Designing a nanobody against pyrroloquinoline quinone biosynthesis protein D

Target, pyrroloquinoline quinone biosynthesis protein D from Hyphomicrobiales: METSAKPRLPRGVKLRHDDVRQRWTLLAPERIFEVDGTAAAVLQLCDGERDLGRIVAELAARYNAPPAMIEKDVVAMLGDLEAKRVLDL

Starting nanobody, numbered sequentially along the chain: DVQLVESGGGLVNPGGSLRLSCAASGRTFSTYTMGWFRQAPGKEREFVVAISWSGSIQDAVSLEGRFTISRDNAKNTVYLQINSLRPEDTAVYYCASVFFRPRVGSYTEDDFDYWGQGTLVTVSS

In silico complex, binder last:
């Protein structure tokens, strides 16, 4: 994945939080994915305006860690979701 | 590094309840995802429940409603409340943690980097 990519959720795909059950789901046409709180944090930054570098930098600040500690896992998740057609790069 | 120590296991009657604790030491507990797994005799270790640093919860679909996780960041401790215990809940229960592992779908043991030694829960039959 290029660092210049600007990930976004495609039309019809949305991230939802159930405040009562404290759970996140990614809703797509005829598909539902349970996501953890860390994946939700990544997806909340996938707005089509932030590139990968910015996403990683903001997450690194939030998790109080160097960007290198999280970048591989961010890239892996975004690539998996792109392959499933629930994320545009 | 993170070190995890479980406690609270023991022998319980069916229908009873038990609260397990996992004390974490080391840096940055409050930013880690914490989880519980279990391993029954002769079976693979299976995911039970996890809680992210923000308090978001994921649990195994087959166990929904009987297993409740919580965390106390001031005490660096995560808890597992087990209700309506059944003989099939007999297992060694493991606390696990990982710093940053965004997950879509169910957790597996490969998603976690740090593990406790486990605490045995036996439900009489």
């Amino acid at each position: 994945m290029e660092t210049s990519a600007k990930p976004r959720l495609p039309r019809g795909v949305k991230l939802r939080h159930d405040d009562v059950r404290q759970r996140w789901t990614l809703l797509a046409p005829e598909r539902i994915f349970e996501v953890d709180g860390t994946a939700a944090a990544v997806l909340q930054l996938c707005d089509g305006e932030r590139d990968l570098g910015r996403i990683v930098a903001e997450l690194a600040a939030r998790y109080n860690a160097p960007p290198a500690m999280i970048e591989k896992d961010v890239v892996a998740m975004l690539g998996d979701l792109e392959a499933k057609r629930v994320l545009d790069l | 590094d993170v070190q995890l120590v479980e406690s609270g296991g023991g022998l319980v009657n069916p229908g009873g309840s038990l609260r397990l604790s996992c004390a974490a030491s080391g840096r940055t507990f409050s930013t880690y995802t914490m989880g519980w797994f279990r391993q029954a005799p002769g079976k693979e270790r299976e995911f039970v429940v996890a809680i992210s640093w923000s308090g978001s919860i994921q649990d195994a679909v087959s166990l929904e409603g009987r297993f409740t996780i919580s965390r106390d960041n001031a005490k660096n401790t995560v808890y597992l409340q087990i209700n309506s215990l059944r003989p099939e809940d007999t297992a060694v229960y493991y606390c696990a943690s990982v710093f940053f592992r965004p997950r879509v779908g169910s957790y597996t043991e490969d998603d976690f980097d740090y593990w406790g030694q486990g605490t045995l829960v036996t439900v009489s039959s």

All structures and changes in binding described here come from prediction, not measurement.

1. Q: What happens when the starting nanobody's CDR3 is changed from tyrosine 107 to phenylalanine? A: Predicted affinity rises, and this design becomes the current lead. Tyr107 rests against target Asp36 and hydrogen-bonds to it. Phe107 keeps the packing without the bond, so the hydroxyl appears dispensable. In CDR2, Ile57 gains contact with target Arg23, while Gln58 eases away from target Asp36.

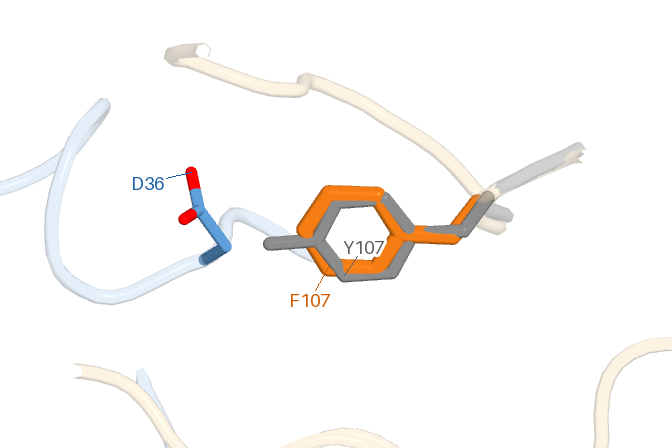
Tyrosine 107 to phenylalanine beside target Asp36, with the old side chain gray, the new one orange and target residues blue. Only one of the repeated predictions is pictured each time, with dashes for its possible hydrogen bonds; a bond that most other predictions lack is treated as absent in the text.

2. Q: How does phenylalanine 100 to tyrosine, in CDR3, compare with the current lead? A: It brings a large predicted loss and is dropped. Phe100 sits among the target's helical residues Thr38, Tyr63, Ile70, Asp73 and Val74. The variant cannot be placed reliably, so its contacts are unknown. An added hydroxyl may be hard to accommodate in this mostly nonpolar pocket.

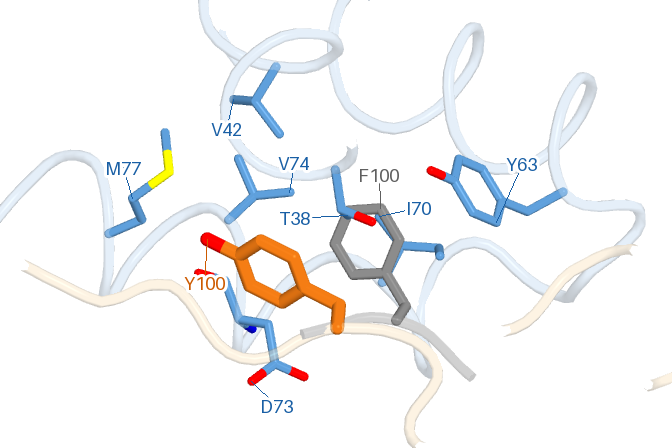
Phenylalanine 100 to tyrosine, overlaid on the earlier pose, among target Thr38, Tyr63, Ile70 and Val74.

3. Q: What comes of isoleucine 57 to glutamate in CDR2, together with valine 104 to arginine in CDR3? A: The pair is strongly disfavored by the calculation and is set aside. Ile57 makes a backbone hydrogen bond with target Gln22 and touches Arg23, while Val104 lies against target Phe33, Val35, Met77 and Leu81. No dependable pose emerges for the variant. Putting a charge into that hydrophobic patch could be costly, but either substitution may be responsible.

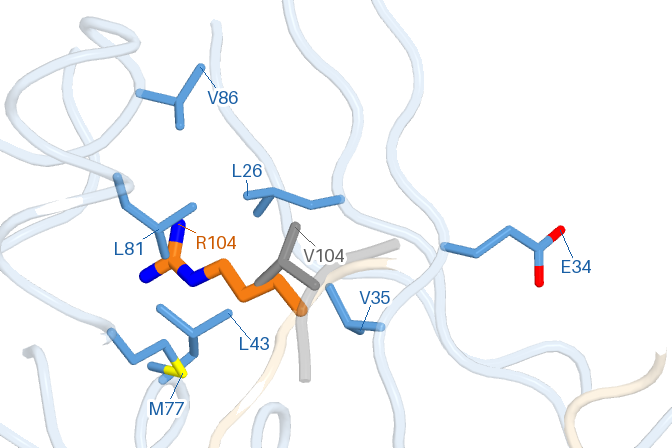
Valine 104 to arginine, overlaid on the earlier pose, near target Val35, Met77 and Leu81.

4. Q: How does the binder fare with glycine 55 to tyrosine and valine 104 to tryptophan? A: Predicted affinity falls sharply, and the current lead stands. Position 55 only grazes target Gln22 with either residue. Trp104 keeps target Met77 and Leu81 and hydrogen-bonds to Asp80, but gives up Phe33 and Val35. The large ring may fit valine's niche poorly, although its effect cannot be separated from that of Tyr55.

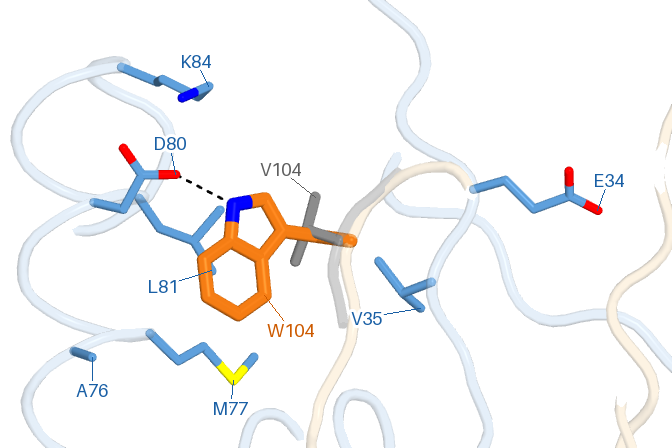
Valine 104 to tryptophan near target Val35, Met77, Asp80 and Leu81.

5. Q: What about glutamine 58 to asparagine in CDR2, with arginine 103 to lysine in CDR3? A: This design outperforms the current lead in silico and replaces it. Gln58 only skims the target, whereas the shorter Asn58 hydrogen-bonds to target Glu34 and the Val35 backbone, and packs against Glu34 and Asp36. Lys103 preserves arginine's charge, packing and backbone hydrogen bonds with target Asp36. The new contacts point toward Asn58, though neither substitution is tested alone.

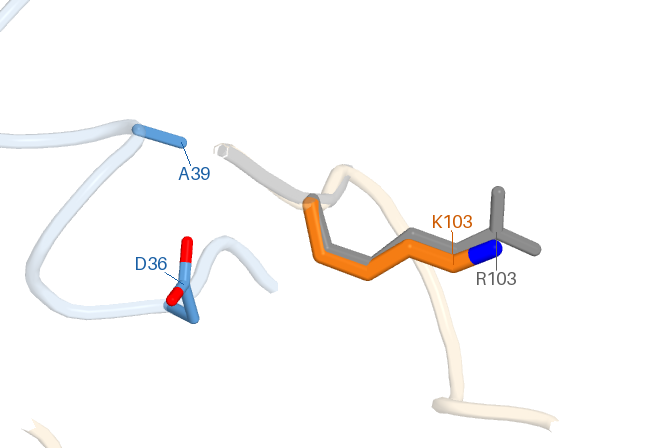
Arginine 103 to lysine beside target Asp36 and Ala39.

6. Q: What follows from changing the binder's serine 52 to alanine and valine 104 to serine? A: The result is a predicted loss, and neither is kept. Ala52 rests on target Gly37 just as serine does. Small, polar Ser104 only brushes the surface where valine packs against target Phe33, Val35, Met77 and Leu81. Lost hydrophobic contact is a plausible cause, but the missing Ser52 hydroxyl could also contribute.

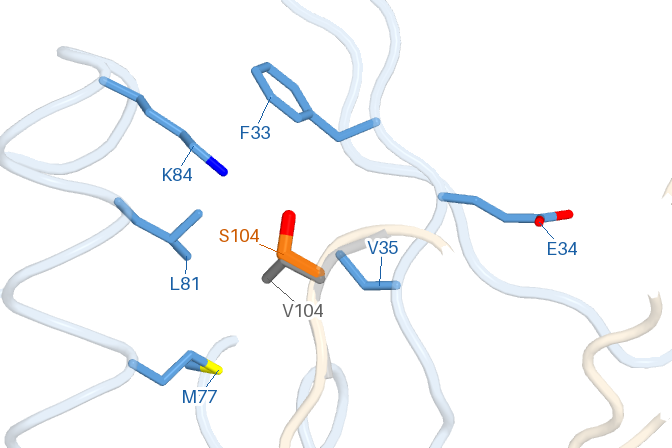
Valine 104 to serine near target Phe33, Val35, Met77 and Leu81.

7. Q: How do serine 54 to aspartate in CDR2 and phenylalanine 99 to valine in CDR3 perform together? A: They are favored by the calculation, and both enter the current lead. Ser54 hardly reaches target Gly37, whereas Asp54 hydrogen-bonds to target Trp24. Val99 keeps target Met69 but releases Tyr63 and Ala65. Elsewhere, the binder's Thr31 meets target Tyr63, and its Thr33 and Ser52 hydrogen-bond to target Thr38 and Asp36, respectively. Binder Asn58 loses target Glu34, and Ser56 its bond to target Gln22. The benefit may come from either substitution or from this wider resettling.

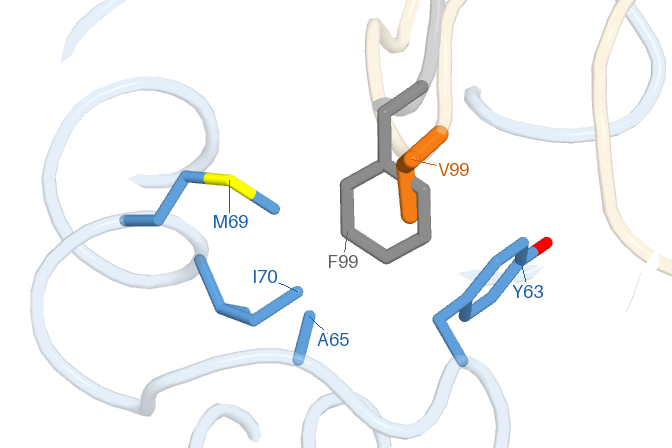
Phenylalanine 99 to valine near target Tyr63, Ala65 and Met69.

8. Q: What is the effect of phenylalanine 100 to methionine in CDR3? A: Predicted affinity falls, so phenylalanine stays. In the current lead, its ring touches target Thr38, Val42, Leu59, Tyr63, Ile70, Asp73 and Val74. Met100 retains only Thr38, Tyr63 and Ile70, and the binder's Thr33 and Ser52 lose their bonds to target Thr38 and Asp36. A flexible hydrophobic chain seems to fill this pocket less well than a flat ring.

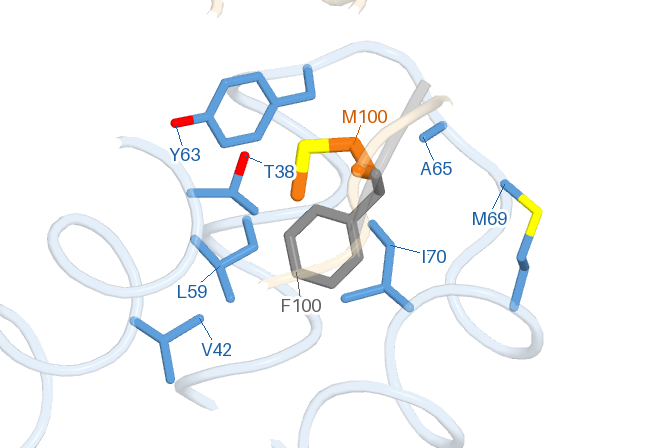
Phenylalanine 100 to methionine among target Thr38, Val42, Leu59, Tyr63 and Ile70.

9. Q: And valine 99 to leucine, also in CDR3? A: Predicted affinity is essentially unchanged, and the current lead keeps valine. Val99 touches target Met69, while Leu99 touches target Tyr63 instead. Exchanging one nonpolar contact for another suggests that this position has some latitude.

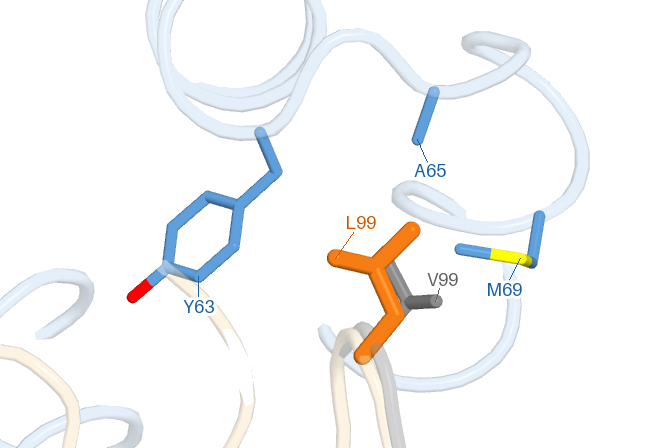
Valine 99 to leucine near target Tyr63, Ala65 and Met69.

10. Q: What happens in CDR2 with glycine 55 to isoleucine and isoleucine 57 to aspartate? A: The design underperforms in silico and is not carried forward. Ile55, like glycine, scarcely meets target Gln22. Asp57 loses the backbone bond to Gln22 and finds no lasting partner. The binder's Ser52 and Trp53 also lose bonds to the target's Gly37 backbone, and Trp53 its bond to target Tyr63. Either substitution might be shifting the loop.

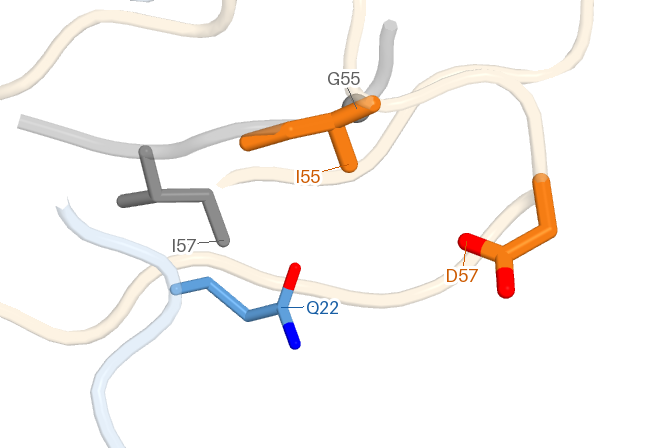
Glycine 55 to isoleucine and isoleucine 57 to aspartate near target Gln22, with the old binder overlaid on the new pose.

11. Q: How does CDR2 respond to serine 56 to aspartate plus aspartate 59 to lysine? A: Predicted affinity drops steeply, and both are discarded. Asp56 trades serine's bond to the target's Gly37 backbone for bonds to His17 and Trp24. Lys59 loses aspartate's salt bridge with target Arg23 and makes no stable contact, while the binder's Thr33 and Ser52 lose hydrogen bonds too. Reversing the charge opposite an arginine is a likely penalty, though it is not isolated here.

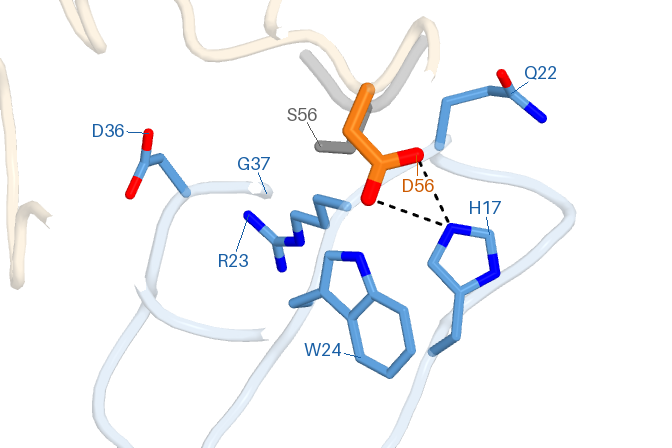
Serine 56 to aspartate near target His17, Gln22, Trp24 and Gly37.

12. Q: What does phenylalanine 100 to histidine do in CDR3? A: It is disfavored by the calculation, leaving the current lead in place. His100 keeps target Tyr63 and Ile70 and picks up Ala65 and Met69, but loses Thr38, Val42, Leu59, Asp73 and Val74. The neighboring binder residue, Arg101, loses its salt bridge with target Asp73. The smaller, more polar ring appears to slip toward the pocket's edge.

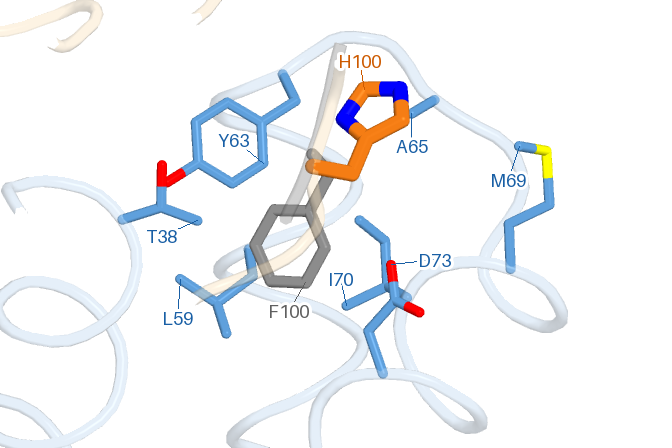
Phenylalanine 100 to histidine near target Tyr63, Ala65, Met69 and Ile70.

13. Q: What results from proline 102 to glycine with valine 104 to tyrosine, both in CDR3? A: A large predicted loss follows, and the pair is dropped. Pro102 nestles against target Thr38, Ala39, Val42, Asp73 and Met77, whereas Gly102 offers only a backbone bond to Asp73. Tyr104 keeps valine's partners and adds a hydrogen bond to target Asp80. Losing proline's packing and rigidity may outweigh that addition, or tyrosine's bulk may itself be unfavorable.

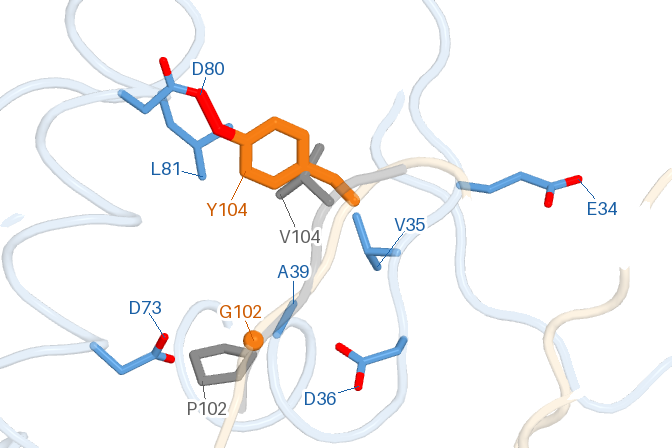
Proline 102 to glycine and valine 104 to tyrosine near target Val35, Ala39, Asp73, Asp80 and Leu81.

14. Q: How does lysine 103 to phenylalanine fare in CDR3? A: It underperforms badly in silico, so lysine remains. Phe103 keeps the same packing and backbone bonds with target Asp36, although binder Ser52 loses its bond to that residue. These contacts do little to explain so large a change. Lysine and arginine may both supply a useful positive charge beside the aspartate.

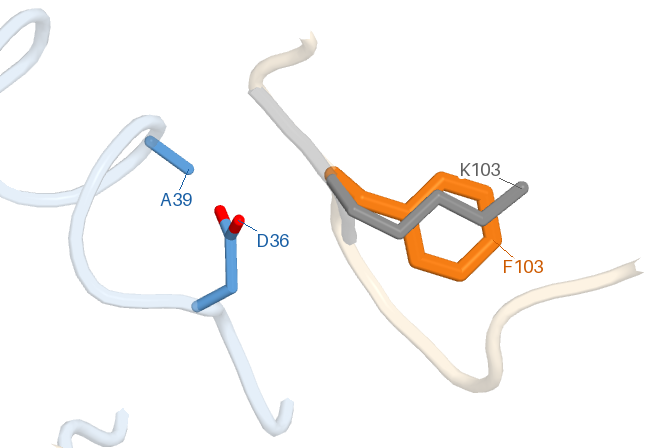
Lysine 103 to phenylalanine beside target Asp36 and Ala39.

15. Q: What if the binder takes aspartate 54 to asparagine along with phenylalanine 100 to tyrosine? A: Predicted affinity falls a long way, and neither is adopted. Asn54 lacks aspartate's hydrogen bond to target Trp24. Tyr100 occupies the pocket but misses target Val42 and Leu59, and the binder's Trp53 and Ser56 lose their bonds to the target's Gly37 backbone. The result agrees with design 2, where tyrosine acts alone, so the cost of Asn54 remains uncertain.

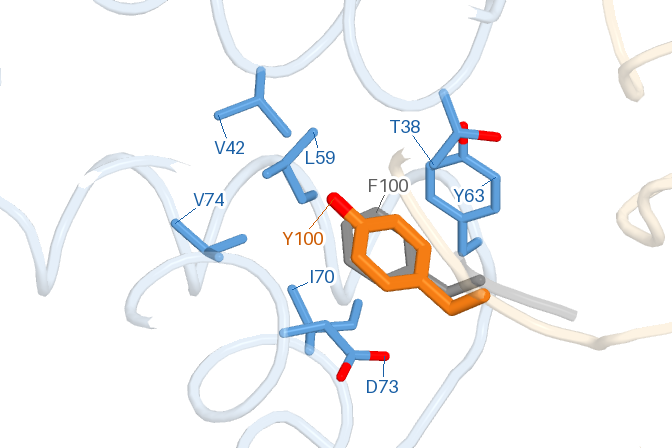
Phenylalanine 100 to tyrosine among target Thr38, Val42, Leu59, Tyr63 and Ile70.

16. Q: What is the outcome of proline 102 to tryptophan in CDR3? A: The calculation strongly disfavors it, and proline stays. Trp102 reaches target Ala76 and Asp80 and hydrogen-bonds to the Asp73 backbone, but leaves Thr38 and Val42. Binder Val104 also loses target Met77. The ring seems too large for proline's seat between the target's helices.

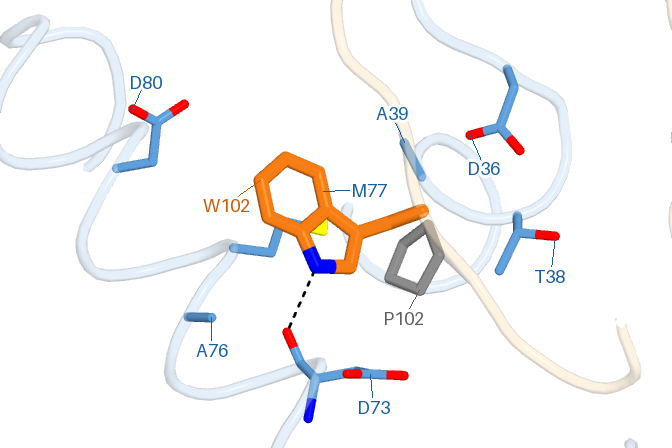
Proline 102 to tryptophan near target Thr38, Ala39, Asp73, Met77 and Asp80.

17. Q: How does proline 102 to leucine compare in the same loop? A: It gives a large predicted loss and is set aside. Leu102 retains all of proline's partners and adds target Val74. However, binder Phe100 loses target Val42, and the binder's Thr33 and Ser52 lose their bonds to target Thr38 and Asp36. Together with the glycine and tryptophan designs, this suggests that proline's compact shape and backbone restraint matter beyond the residues it touches.

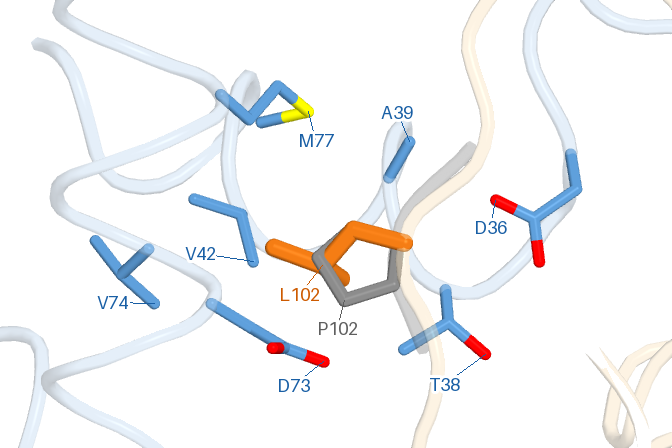
Proline 102 to leucine among target Thr38, Ala39, Val42, Val74 and Met77.

18. Q: What happens with tryptophan 53 to glutamine in CDR2? A: The design performs about equally in silico, and the current lead retains tryptophan. Gln53 still packs against target Tyr63 and hydrogen-bonds to it, though the bond to the target's Gly37 backbone disappears. A large aromatic ring seems unnecessary here when a polar side chain can reach Tyr63.

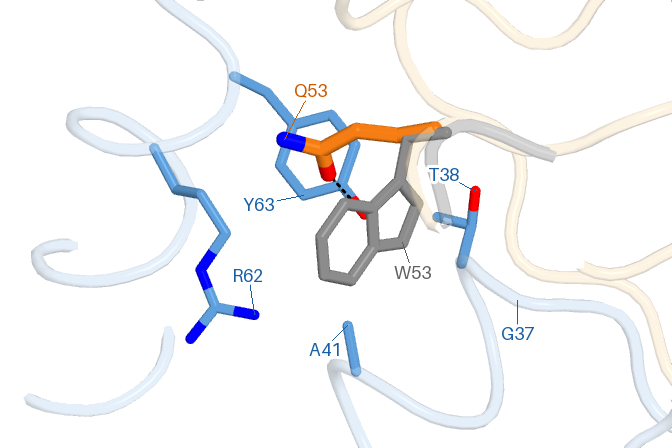
Tryptophan 53 to glutamine near target Gly37, Arg62 and Tyr63.

19. Q: How does the binder do with glycine 55 to arginine and phenylalanine 100 to asparagine? A: Predicted affinity falls, and neither is kept. Arg55 remains at the fringe of target Gln22. Asn100 holds only target Tyr63 out of phenylalanine's partners, and the binder's Thr33 and Ser52 again lose hydrogen bonds. A poorly filled pocket would fit the other results at position 100, although Arg55 may share the cost.

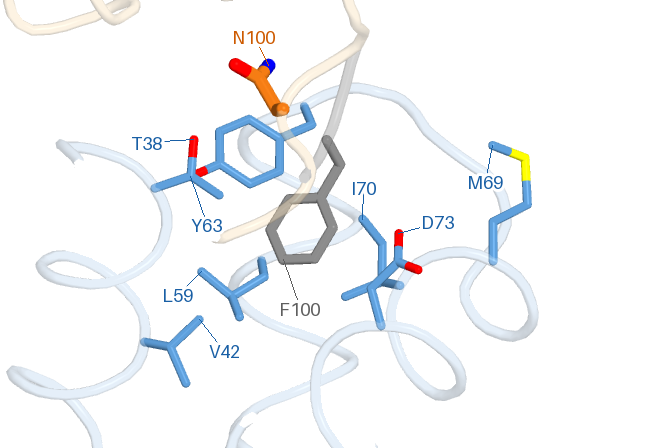
Phenylalanine 100 to asparagine near target Thr38, Val42, Leu59, Tyr63 and Ile70.

The best overall is design 7, with a confidently modelled interface and a large predicted gain over the start. It carries serine 54 to aspartate, glutamine 58 to asparagine, phenylalanine 99 to valine, arginine 103 to lysine and tyrosine 107 to phenylalanine.

Final nanobody: DVQLVESGGGLVNPGGSLRLSCAASGRTFSTYTMGWFRQAPGKEREFVVAISWDGSINDAVSLEGRFTISRDNAKNTVYLQINSLRPEDTAVYYCASVVFRPKVGSFTEDDFDYWGQGTLVTVSS

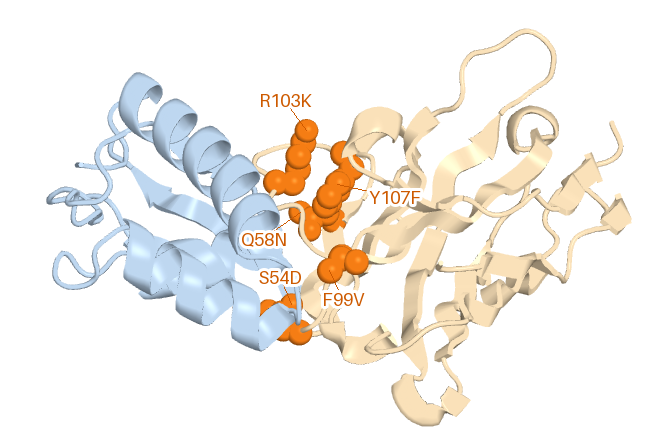
The whole final complex, with the target pale blue, the binder pale orange and side chains that differ from the start shown as orange spheres.

What does this target want from a binder? The predictions favor a closely fitted, nonpolar CDR3. Phe100 fills the pocket lined by target Val42, Leu59, Tyr63, Ile70 and Val74, and Pro102 sits compactly against target Thr38, Ala39 and Met77. Val104 covers target Phe33, Val35, Met77 and Leu81, though its alternatives appear only in paired substitutions. Beside target Asp36, the calculations favor a positive side chain at binder position 103 and phenylalanine over tyrosine at 107.

Around this core, the preferred model pairs the binder's Arg101 with target Asp73, Asp59 with target Arg23, and Asp54 with target Trp24. Backbone bonds join binder residues 57, 103 and 105 to target Gln22, Asp36 and Glu34, respectively. There is latitude at binder position 53, for tryptophan or glutamine, and at 99, for valine or leucine.

The predictions argue against replacing the binder's Phe100 or Pro102, or putting phenylalanine at 103. On the less certain evidence of paired substitutions, they also disfavor bulky or polar residues at 104, larger residues at 55, and acidic residues at 57 or a positive charge at 59.